The target is glutamine amidotransferase-like class 1 domain-containing protein 1 from Eucarida.

Target sequence: MAKQSCLIVLSASSLGVSAPSFLQCYKLTQSAFNIEIATPEAAAAVFIDKDDQSTRWLNDIAAKKLLEPHSLSDIQGSQYSCVVIPHSPGASEDLATCEALGNILSQCLAEKKPVCAIGLGVCALLSAVKGNPQQWVFRDIALTGSSLAEVTATSYFASLPLIPGDAILDRAGIFSTGAPTSIHIVVNAGVVTGQNPQSTLSAVQNMILLANQRQSKSK

Starting nanobody (the binder), numbered sequentially along its chain: QVQLVESGGGSVQAGGSLRLSCAASGSTSKLYAMGWFRQAPGKEREGVAALIVKIGLTYYANSVKGRFTVSLDNAKNTVYLQMNSLKPEDTALYYCAAATKPIRYRILPEDFNYWGQGTQVTVSA

Co-folded model of the target and the binder:
């Protein structure tokens, strides 16, 4: 049987994508899935928070042509077993209003395929409105993401178009966080969210577990 | 290439309500956000409320939260500001504004590209 595919969605906004969060999401999923990367309009992601490890890794996967993104408008949610959105301040800008992503996420939720989002990557879930803002598909679902305390501590806080907790509550979602930098994940209705980069391991492992359980039931 | 026309201003006693309307015309398909600003005499223009068009997310200044509601009629490209429990300090010239690029969560005038001419709201004690 062919290995199932995992979609990693990256922001192409200048506010950026966390390189360490992306690296961790990729490495955790690559053993179980074929990884495909997508951005709005296939634009290149802007990576932030790079350290020596993530810089070397990004150069390596780019040299292997594994970093070339698909356009979100060219793909459909039926092609993937799960979707992962790493910690990304940029997600609050371009992914939150990306209709193509909203359609993919809506389809994944309807098909009970896991969706995982980390930190500010959770803002991408706001896109899933089915052409009607009153019909946000993640309403009434318990979620986490970057806390106000964590966001206000960043250099990009003044540039953000939205704050995840406020936006989720405005849309009738349920939002919780633990203390800043603490590991905090929420698993609800097939959606796995992590508060911060420190939560990435736990969040992605829970998403993989849900994907495996779904595969077992489809037999 | 976007024109904004406000209406609905007027005079009301404190505790009253008014509903402002702003019709957008022209090249409206690429609008990111629409919103409302106000300017009282001798004060700087301040953000009141805004809405992200594609997803309906709303933002409010702390001074109006719970009293004012911004909404959008997509079919008419018209944004509304329902103002309840009005206070004398709400007296100002109210402007409709629109943005083609992402706005910051703080409703800042420099993020908006298009402006209406304004409609006066006067709240008497």
């Amino acid at each position: 049987m062919a290995k199932q595919s995992c979609l990693i969605v990256l922001s192409a906004s200048s506010l950026g994508v966390s390189a360490p969060s992306f690296l961790q999401c990729y490495k955790l999923t690559q053993s179980a899935f074929n990884i495909e990367i997508a951005t709005p309009e296939a634009a290149a992601a802007v990576f932030i928070d790079k350290d020596d490890q993530s810089t070397r890794w990004l150069n390596d996967i780019a040299a292997k042509k594994l970093l070339e993104p698909h356009s979100l408008s060219d793909i459909q949610g039926s092609q993937y077993s799960c979707v992962v959105i790493p910690h990304s301040p940029g997600a609050s800008e371009d992914l939150a209003t990306c209709e193509a992503l909203g359609n993919i996420l809506s389809q994944c939720l309807a098909e009970k395929k896991p969706v995982c989002a980390i930190g500010l990557g959770v803002c991408a879930l706001l896109s899933a409105v089915k052409g009607n803002p009153q019909q946000w598909v993640f309403r009434d679902i318990a979620l986490t993401g970057s806390s106000l305390a964590e966001v206000t501590a960043t250099s990009y806080f003044a540039s953000l178009p939205l704050i995840p907790g406020d936006a989720i509550l405005d849309r009738a979602g349920i939002f919780s966080t633990g203390a800043p930098t603490s590991i905090h994940i929420v698993v609800n209705a097939g959606v796995v969210t992590g508060q911060n980069p420190q939560s990435t391991l736990s969040a992605v492992q829970n998403m993989i577990l849900l994907a495996n359980q779904r595969q077992s039931k489809s037999k | 290439q976007v024109q904004l026309v406000e209406s609905g201003g007027g005079s009301v006693q404190a505790g009253g309500s008014l509903r402002l309307s702003c019709a957008a015309s022209g090249s409206t398909s690429k609008l990111y956000a629409m919103g409302w600003f106000r300017q009282a005499p001798g004060k700087e223009r301040e953000g009141v409320a805004a809405l992200i068009v594609k997803i309906g997310l709303t933002y409010y200044a702390n001074s109006v939260k719970g009293r004012f509601t911004v909404s959008l009629d997509n079919a008419k490209n018209t944004v509304y500001l329902q103002m309840n429990s009005l206070k004398p300090e709400d007296t100002a010239l109210y402007y409709c504004a629109a943005a083609t690029k992402p706005i910051r969560y703080r409703i800042l005038p420099e993020d908006f590209n298009y402006w209406g001419q304004g409609t006066q709201v006067t709240v008497s004690a």

All structures and outcomes here come from computational prediction, not from experiment.

## Design 1

Ile55His + Gly56Leu alters the binder's CDR2. Ile55 rests against target Thr97, Leu126 and Val129 and hydrogen-bonds through its backbone to target Arg171, while Gly56 grazes target Pro133.

The pair is computed to be strongly unfavorable, and the starting design stays the current lead. No reliable binding pose emerges. A polar ring may fit poorly in the largely nonpolar spot isoleucine fills.

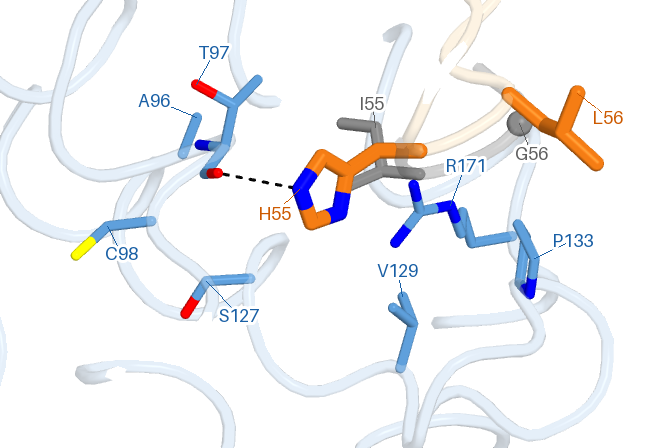
Ile55His + Gly56Leu near target Thr97, Val129 and Pro133, with old side chains gray, new ones orange and target residues blue. Throughout, dashed lines are the polar contacts of just the one model drawn; the description keeps to bonds found in a majority of the models.

## Design 2

Gly56Phe + Tyr105Phe replaces the glycine beside target Pro133 and a CDR3 tyrosine that lies against target Phe157 and Ile163, its backbone bonded to that of target Leu160.

This combination is computed to be favorable and becomes the current lead. Phe56 covers target Gly131, Asn132 and Pro133. Phe105 keeps the tyrosine's contacts and also packs against Leu160. Either added packing could explain the gain.

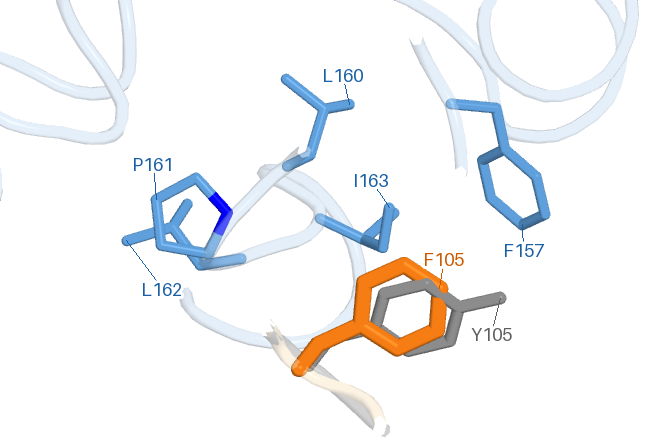
Tyr105Phe beside target Phe157, Leu160 and Ile163.

## Design 3

Phe56Leu + Phe105Tyr changes the ring covering target Gly131 to Pro133 and the ring among target Phe157, Leu160 and Ile163.

The result is computed to be unfavorable. Leu56 reaches only Pro133. Tyr105 gains a hydrogen bond to target Asp166 but stops packing against Phe157 and Leu160, a trade that probably does not repay the lost nonpolar contact.

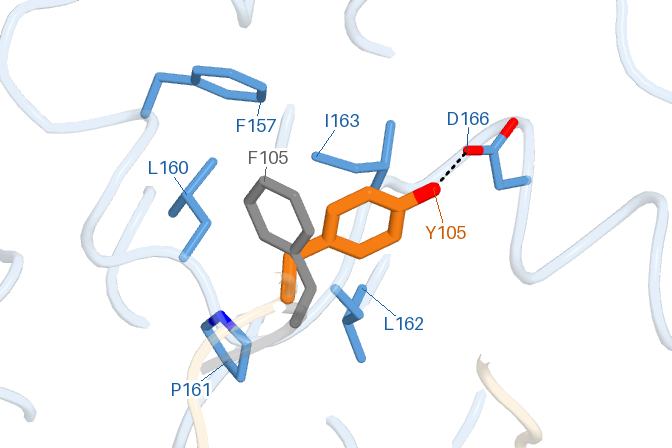
Phe105Tyr with target Phe157, Leu160, Ile163 and Asp166.

## Design 4

In Leu57Phe + Phe105Tyr, the CDR2 leucine being replaced touches target Leu162 and Ala167, and Phe105 sits among target Phe157, Leu160 and Ile163.

These changes are computed to be unfavorable. Phe57 adds target Asp170, while binder Ile52 and Arg104 reach target Leu162 and Ala158, respectively. Tyr105, however, retains only its backbone bond to Leu160, suggesting that the hydroxyl suits this hydrophobic patch poorly.

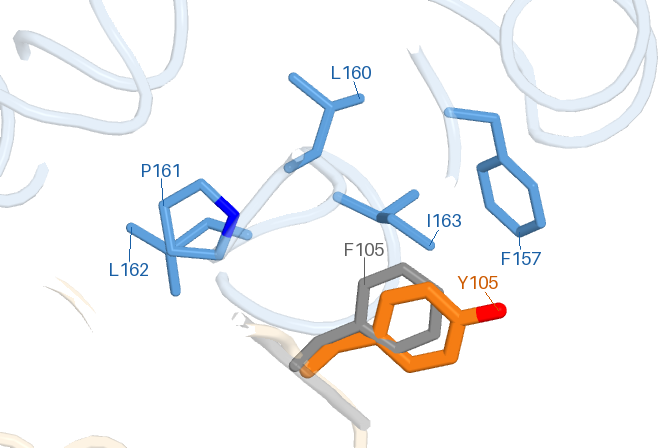
Phe105Tyr next to target Phe157, Leu160 and Ile163.

## Design 5

Leu57Phe + Tyr59Gly enlarges the residue on target Leu162 and Ala167 and removes a CDR2 side chain that hydrogen-bonds to the backbone of target Pro161.

Against the current lead, it is computed to be unfavorable. Phe57 finds no new partners, Gly59 makes no lasting contact, and binder Phe105 stops packing against target Leu160. Tyr59 may help hold the neighboring CDR3 contact in place.

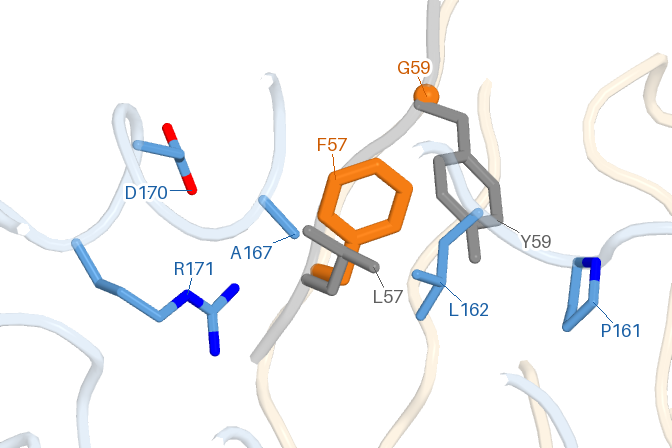
Leu57Phe + Tyr59Gly near target Pro161, Leu162 and Ala167.

## Design 6

Ile55Glu + Arg104Ile puts a charge where Ile55 meets target Thr97, Leu126 and Val129, and removes one from CDR3, where Arg104 lies against target Ser159.

The outcome is computed to be very unfavorable, with no dependable pose. Burying a carboxylate against leucine and valine is a likely cost, though the arginine's loss may contribute.

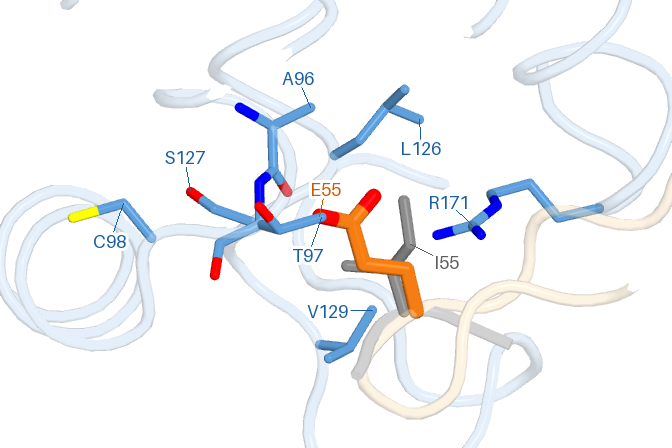
Ile55Glu laid onto the earlier design's pose, near target Thr97, Leu126 and Val129.

## Design 7

Phe56Gly + Leu57Phe + Lys101Ser removes the ring on target Gly131 to Pro133, enlarges the leucine on target Leu162 and Ala167, and shortens a CDR3 lysine with no stable target contact.

The set is computed to be strongly unfavorable. Gly56 only brushes target Pro133 and Arg171, and Ser101 stays out of contact. Phe57 extends to target Asp166 and Asp170, and binder Ile52 reaches Leu162. Lost packing at 56 may matter, but the contacts do not explain so large a drop.

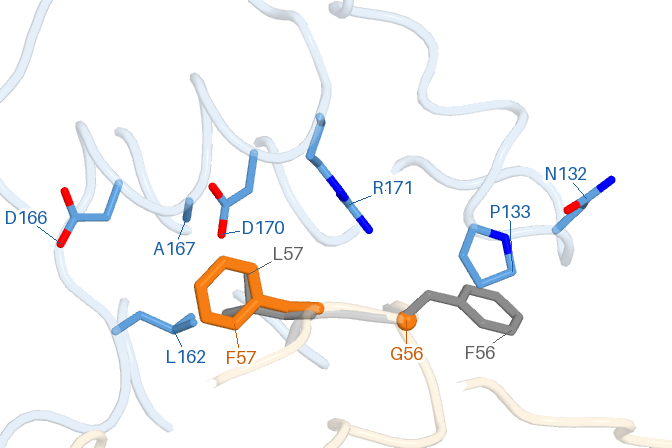
Leu57Phe + Phe56Gly with target Pro133, Leu162, Asp166 and Asp170.

## Design 8

Tyr32Trp + Lys54Arg enlarges a CDR1 ring resting on target Thr97 and replaces a CDR2 lysine that skims target Thr97 and Val129.

Together they are computed to be favorable, and both enter the current lead. Trp32 adds target Pro161. Arg54 packs against Thr97 and target Glu99 and hydrogen-bonds to the backbone of target Ser127, although binder Ile55 loses Thr97. Arginine's broad, positive tip plausibly suits a backbone carbonyl and a nearby acid, but the tryptophan may share the credit.

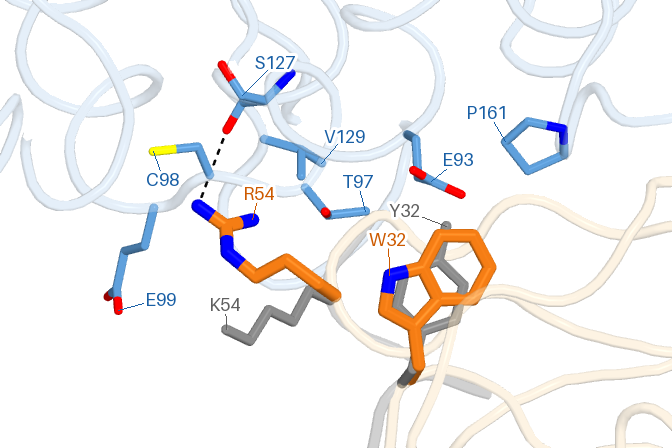
Lys54Arg + Tyr32Trp among target Thr97, Glu99, Ser127 and Pro161.

## Design 9

Ile55Ser + Leu57Arg + Arg104Phe replaces the isoleucine on target Leu126 and Val129, the leucine on target Leu162 and Ala167, and the arginine on target Ser159.

This design is computed to be highly unfavorable, and its placement is uncertain. Serine probably leaves a nonpolar spot unfilled, while Arg57 would bring a positive charge near target Arg171.

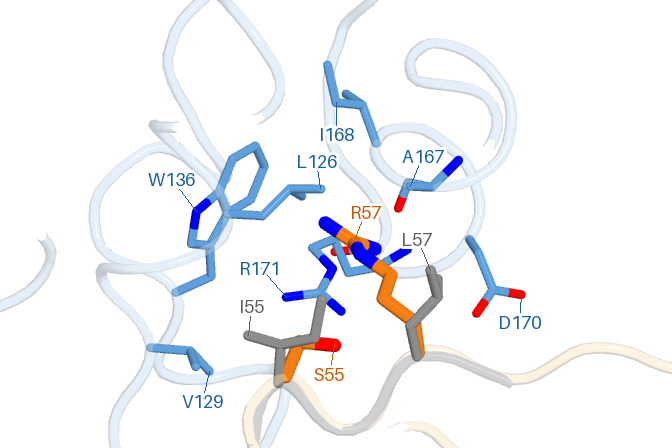
Ile55Ser + Leu57Arg laid onto the earlier design's pose, near target Leu126, Val129, Ala167 and Arg171.

## Design 10

Trp32Tyr + Phe56Gly + Thr58His changes the tryptophan on target Thr97 and Pro161, the phenylalanine on target Gly131 to Pro133, and a CDR2 threonine hydrogen-bonded to target Asp170.

The trio is computed to be favorable and is carried forward as the current lead. Tyr32 keeps only Thr97. Gly56 makes a backbone hydrogen bond to target Arg171, and His58 packs against Asp170 and bonds to it through both side chain and backbone. The backbones of binder Val53 and Arg54 now bond to target Gln134, and Arg54 also bonds to Thr97's backbone.

CDR2 appears to settle into a richer hydrogen-bond network. Phe56Gly also features in design 7, so its value probably depends on its neighbors.

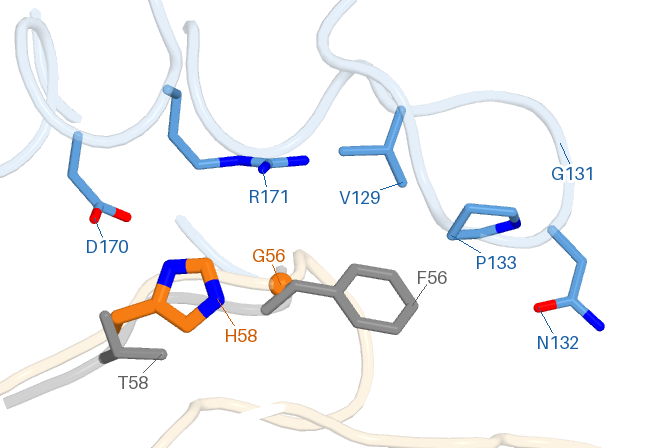
Phe56Gly + Thr58His with target Asn132, Pro133, Asp170 and Arg171.

## Design 11

Gly56Asp + Leu57Trp + Arg104Met alters the glycine bonded to target Arg171, the leucine now nestled among target Leu162, Ala167, Asp170 and Arg171, and the arginine on target Ser159.

It is computed to be strongly unfavorable and yields no trustworthy pose. Tryptophan may be too bulky here, and aspartate may disturb the backbone shape that glycine allows.

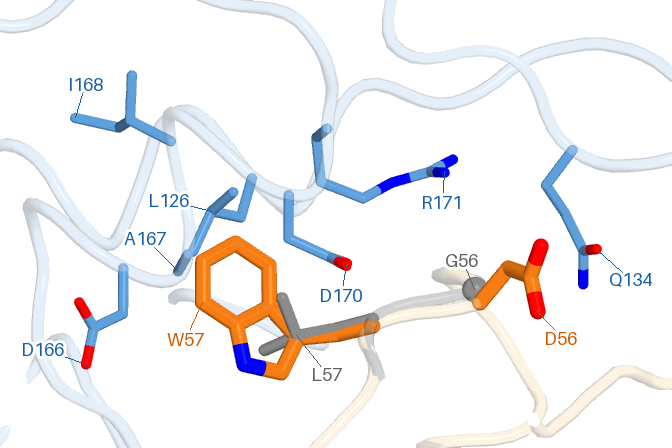
Leu57Trp + Gly56Asp laid onto the earlier design's pose, near target Ala167, Asp170 and Arg171.

## Design 12

Arg54Glu + Leu57Arg + Phe105Val reverses the charge beside target Thr97, Glu99 and Ser127, adds one beside target Leu162 and Ala167, and shrinks the ring on target Phe157, Leu160 and Ile163.

The changes are computed to be very unfavorable, leaving the binding mode unresolved. Glu54 could repel Glu99 and cannot donate arginine's side-chain hydrogen bonds, while the other changes likely weaken hydrophobic packing.

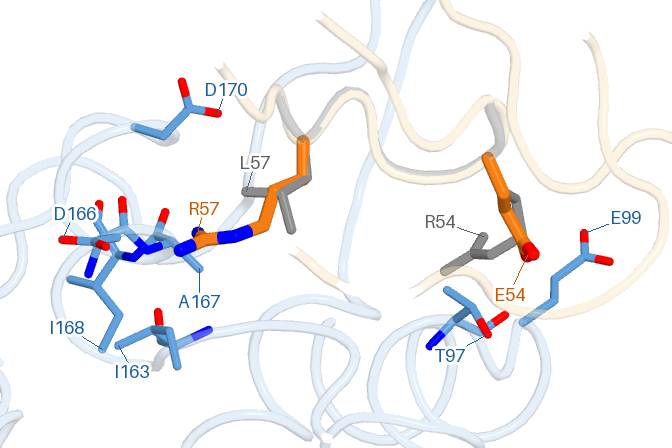
Leu57Arg + Arg54Glu laid onto the earlier design's pose, near target Thr97, Glu99 and Ala167.

## Design 13

Ile52Trp + Val53Thr + Phe105Tyr changes a CDR2 isoleucine that grazes target Thr97, the valine whose backbone bonds to target Gln134, and the phenylalanine on target Phe157, Leu160 and Ile163.

This set is computed to be strongly unfavorable, with no convincing pose. Earlier designs dock with Tyr105, so the CDR2 changes may be distorting that loop.

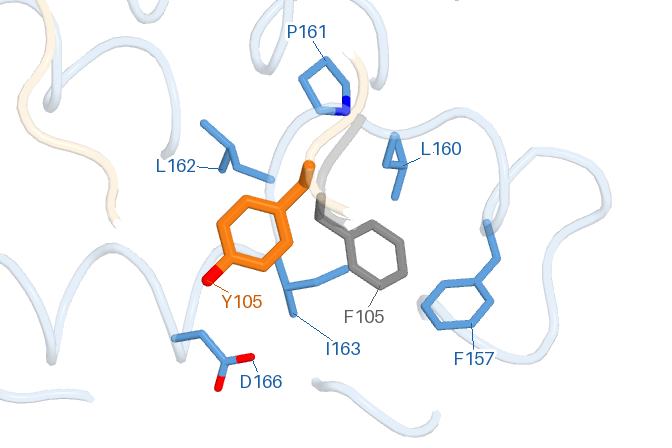
Phe105Tyr laid onto the earlier design's pose, beside target Phe157, Leu160 and Ile163.

## Design 14

Ile103Arg + Arg106Lys involves CDR3 residues at the rim, where Ile103 lightly touches target Pro161 and Arg106 skims target Ala158.

The pair is computed to be highly unfavorable, and no reliable pose is found. Such faint contacts do not explain this; the residues may instead support the loop's shape.

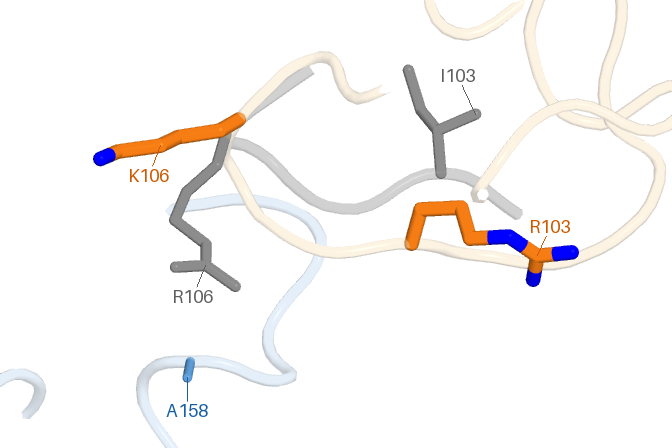
Ile103Arg + Arg106Lys near target Ala158.

## Design 15

Arg54Thr + Ile55Phe shortens the arginine that reaches target Thr97, Glu99 and Ser127 and enlarges the isoleucine on target Thr97, Leu126 and Val129.

The result is computed to be very unfavorable, without a credible pose. Threonine is probably too short for arginine's hydrogen bonds, and a rigid ring, though nonpolar, may not fit isoleucine's space.

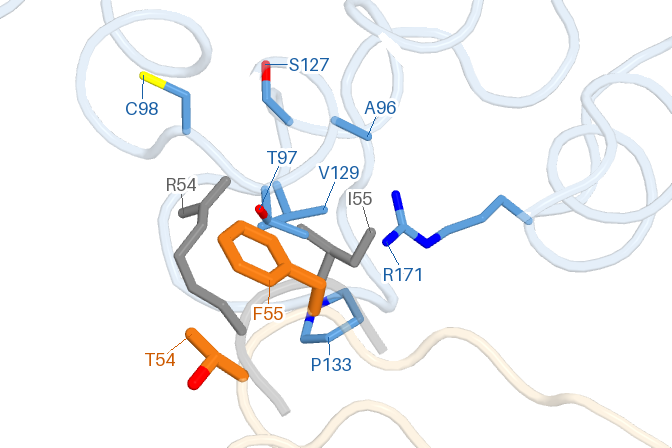
Ile55Phe + Arg54Thr near target Thr97, Ser127 and Val129.

## Design 16

Tyr59Gln + Phe105Leu + Arg106Pro replaces the tyrosine bonded to target Pro161, the arginine skimming target Ala158, and Phe105, which packs on target Phe157, Leu160 and Ile163 and pairs with the backbone of Leu160 and Pro161.

These changes are computed to be unfavorable. Gln59 preserves the bond to Pro161. Leu105 shifts onto target Pro161, Leu162 and Ile163 and loses the backbone pairing, Pro106 makes no lasting contact, and binder Asn74 loses a hydrogen bond to target Asn132. The smaller side chain or the adjacent proline may pull CDR3 out of register.

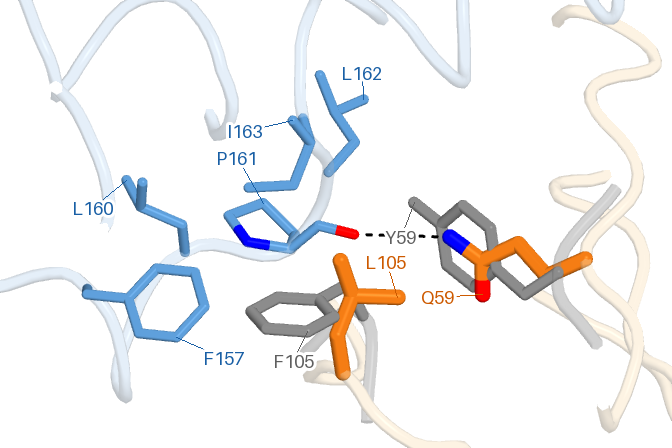
Phe105Leu + Tyr59Gln with target Phe157, Leu160, Pro161 and Ile163.

## Design 17

Ile55His + His58Lys changes the isoleucine on target Thr97, Leu126 and Val129 and the histidine bonded to target Asp170.

The combination is computed to be strongly unfavorable and gives no dependable pose. Lysine could in principle pair with Asp170, so His55, shared with design 1, is the likelier problem.

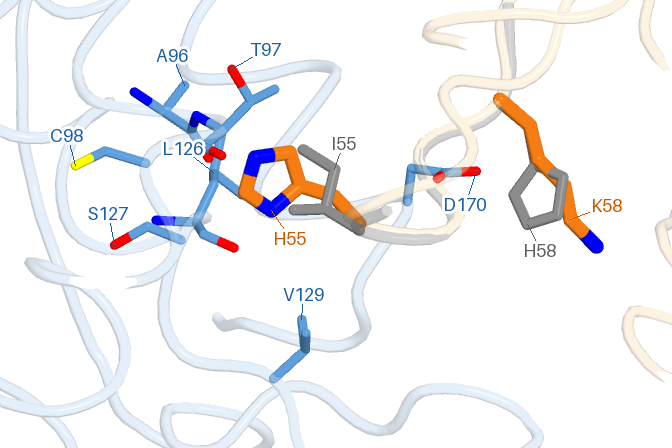
Ile55His + His58Lys laid onto the earlier design's pose, near target Thr97, Leu126, Val129 and Asp170.

## Final design and target preferences

Design 10 is the best overall, carrying Lys54Arg + Thr58His + Tyr105Phe relative to the start. It is computed to be far more favorable than the starting nanobody, with a confidently predicted interface.

Final sequence: QVQLVESGGGSVQAGGSLRLSCAASGSTSKLYAMGWFRQAPGKEREGVAALIVRIGLHYYANSVKGRFTVSLDNAKNTVYLQMNSLKPEDTALYYCAAATKPIRFRILPEDFNYWGQGTQVTVSA

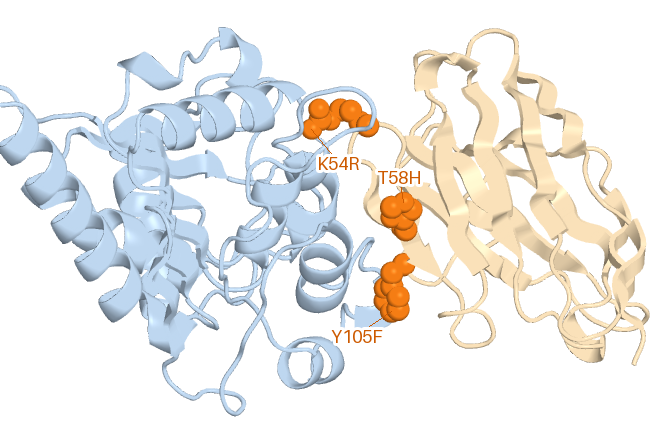
The whole final complex, with the target pale blue, the binder pale orange and side chains that differ from the start as orange spheres.

The predictions favor an interface carried by CDR2 and CDR3 position 105, though changes always come in groups, so individual roles are inferred. The target's nonpolar patches appear to want closely fitted side chains: Ile55 on target Leu126 and Val129, Leu57 on target Leu162 and Ala167, and Phe105 on target Phe157, Leu160 and Ile163.

Around these, the predictions favor hydrogen-bonding side chains: Arg54 toward the backbone of target Thr97 and Ser127, His58 toward target Asp170, and Tyr59 toward the backbone of target Pro161. Position 56 can offer either phenylalanine packing or, as in the best design, a glycine backbone bond to target Arg171.

The predictions argue against polar or aromatic replacements at 55, bulk or charge at 57, a short or acidic residue at 54, and a hydroxyl or smaller side chain at 105. They also favor leaving the CDR3 rim residues Ile103, Arg104 and Arg106 intact, however little they touch the target.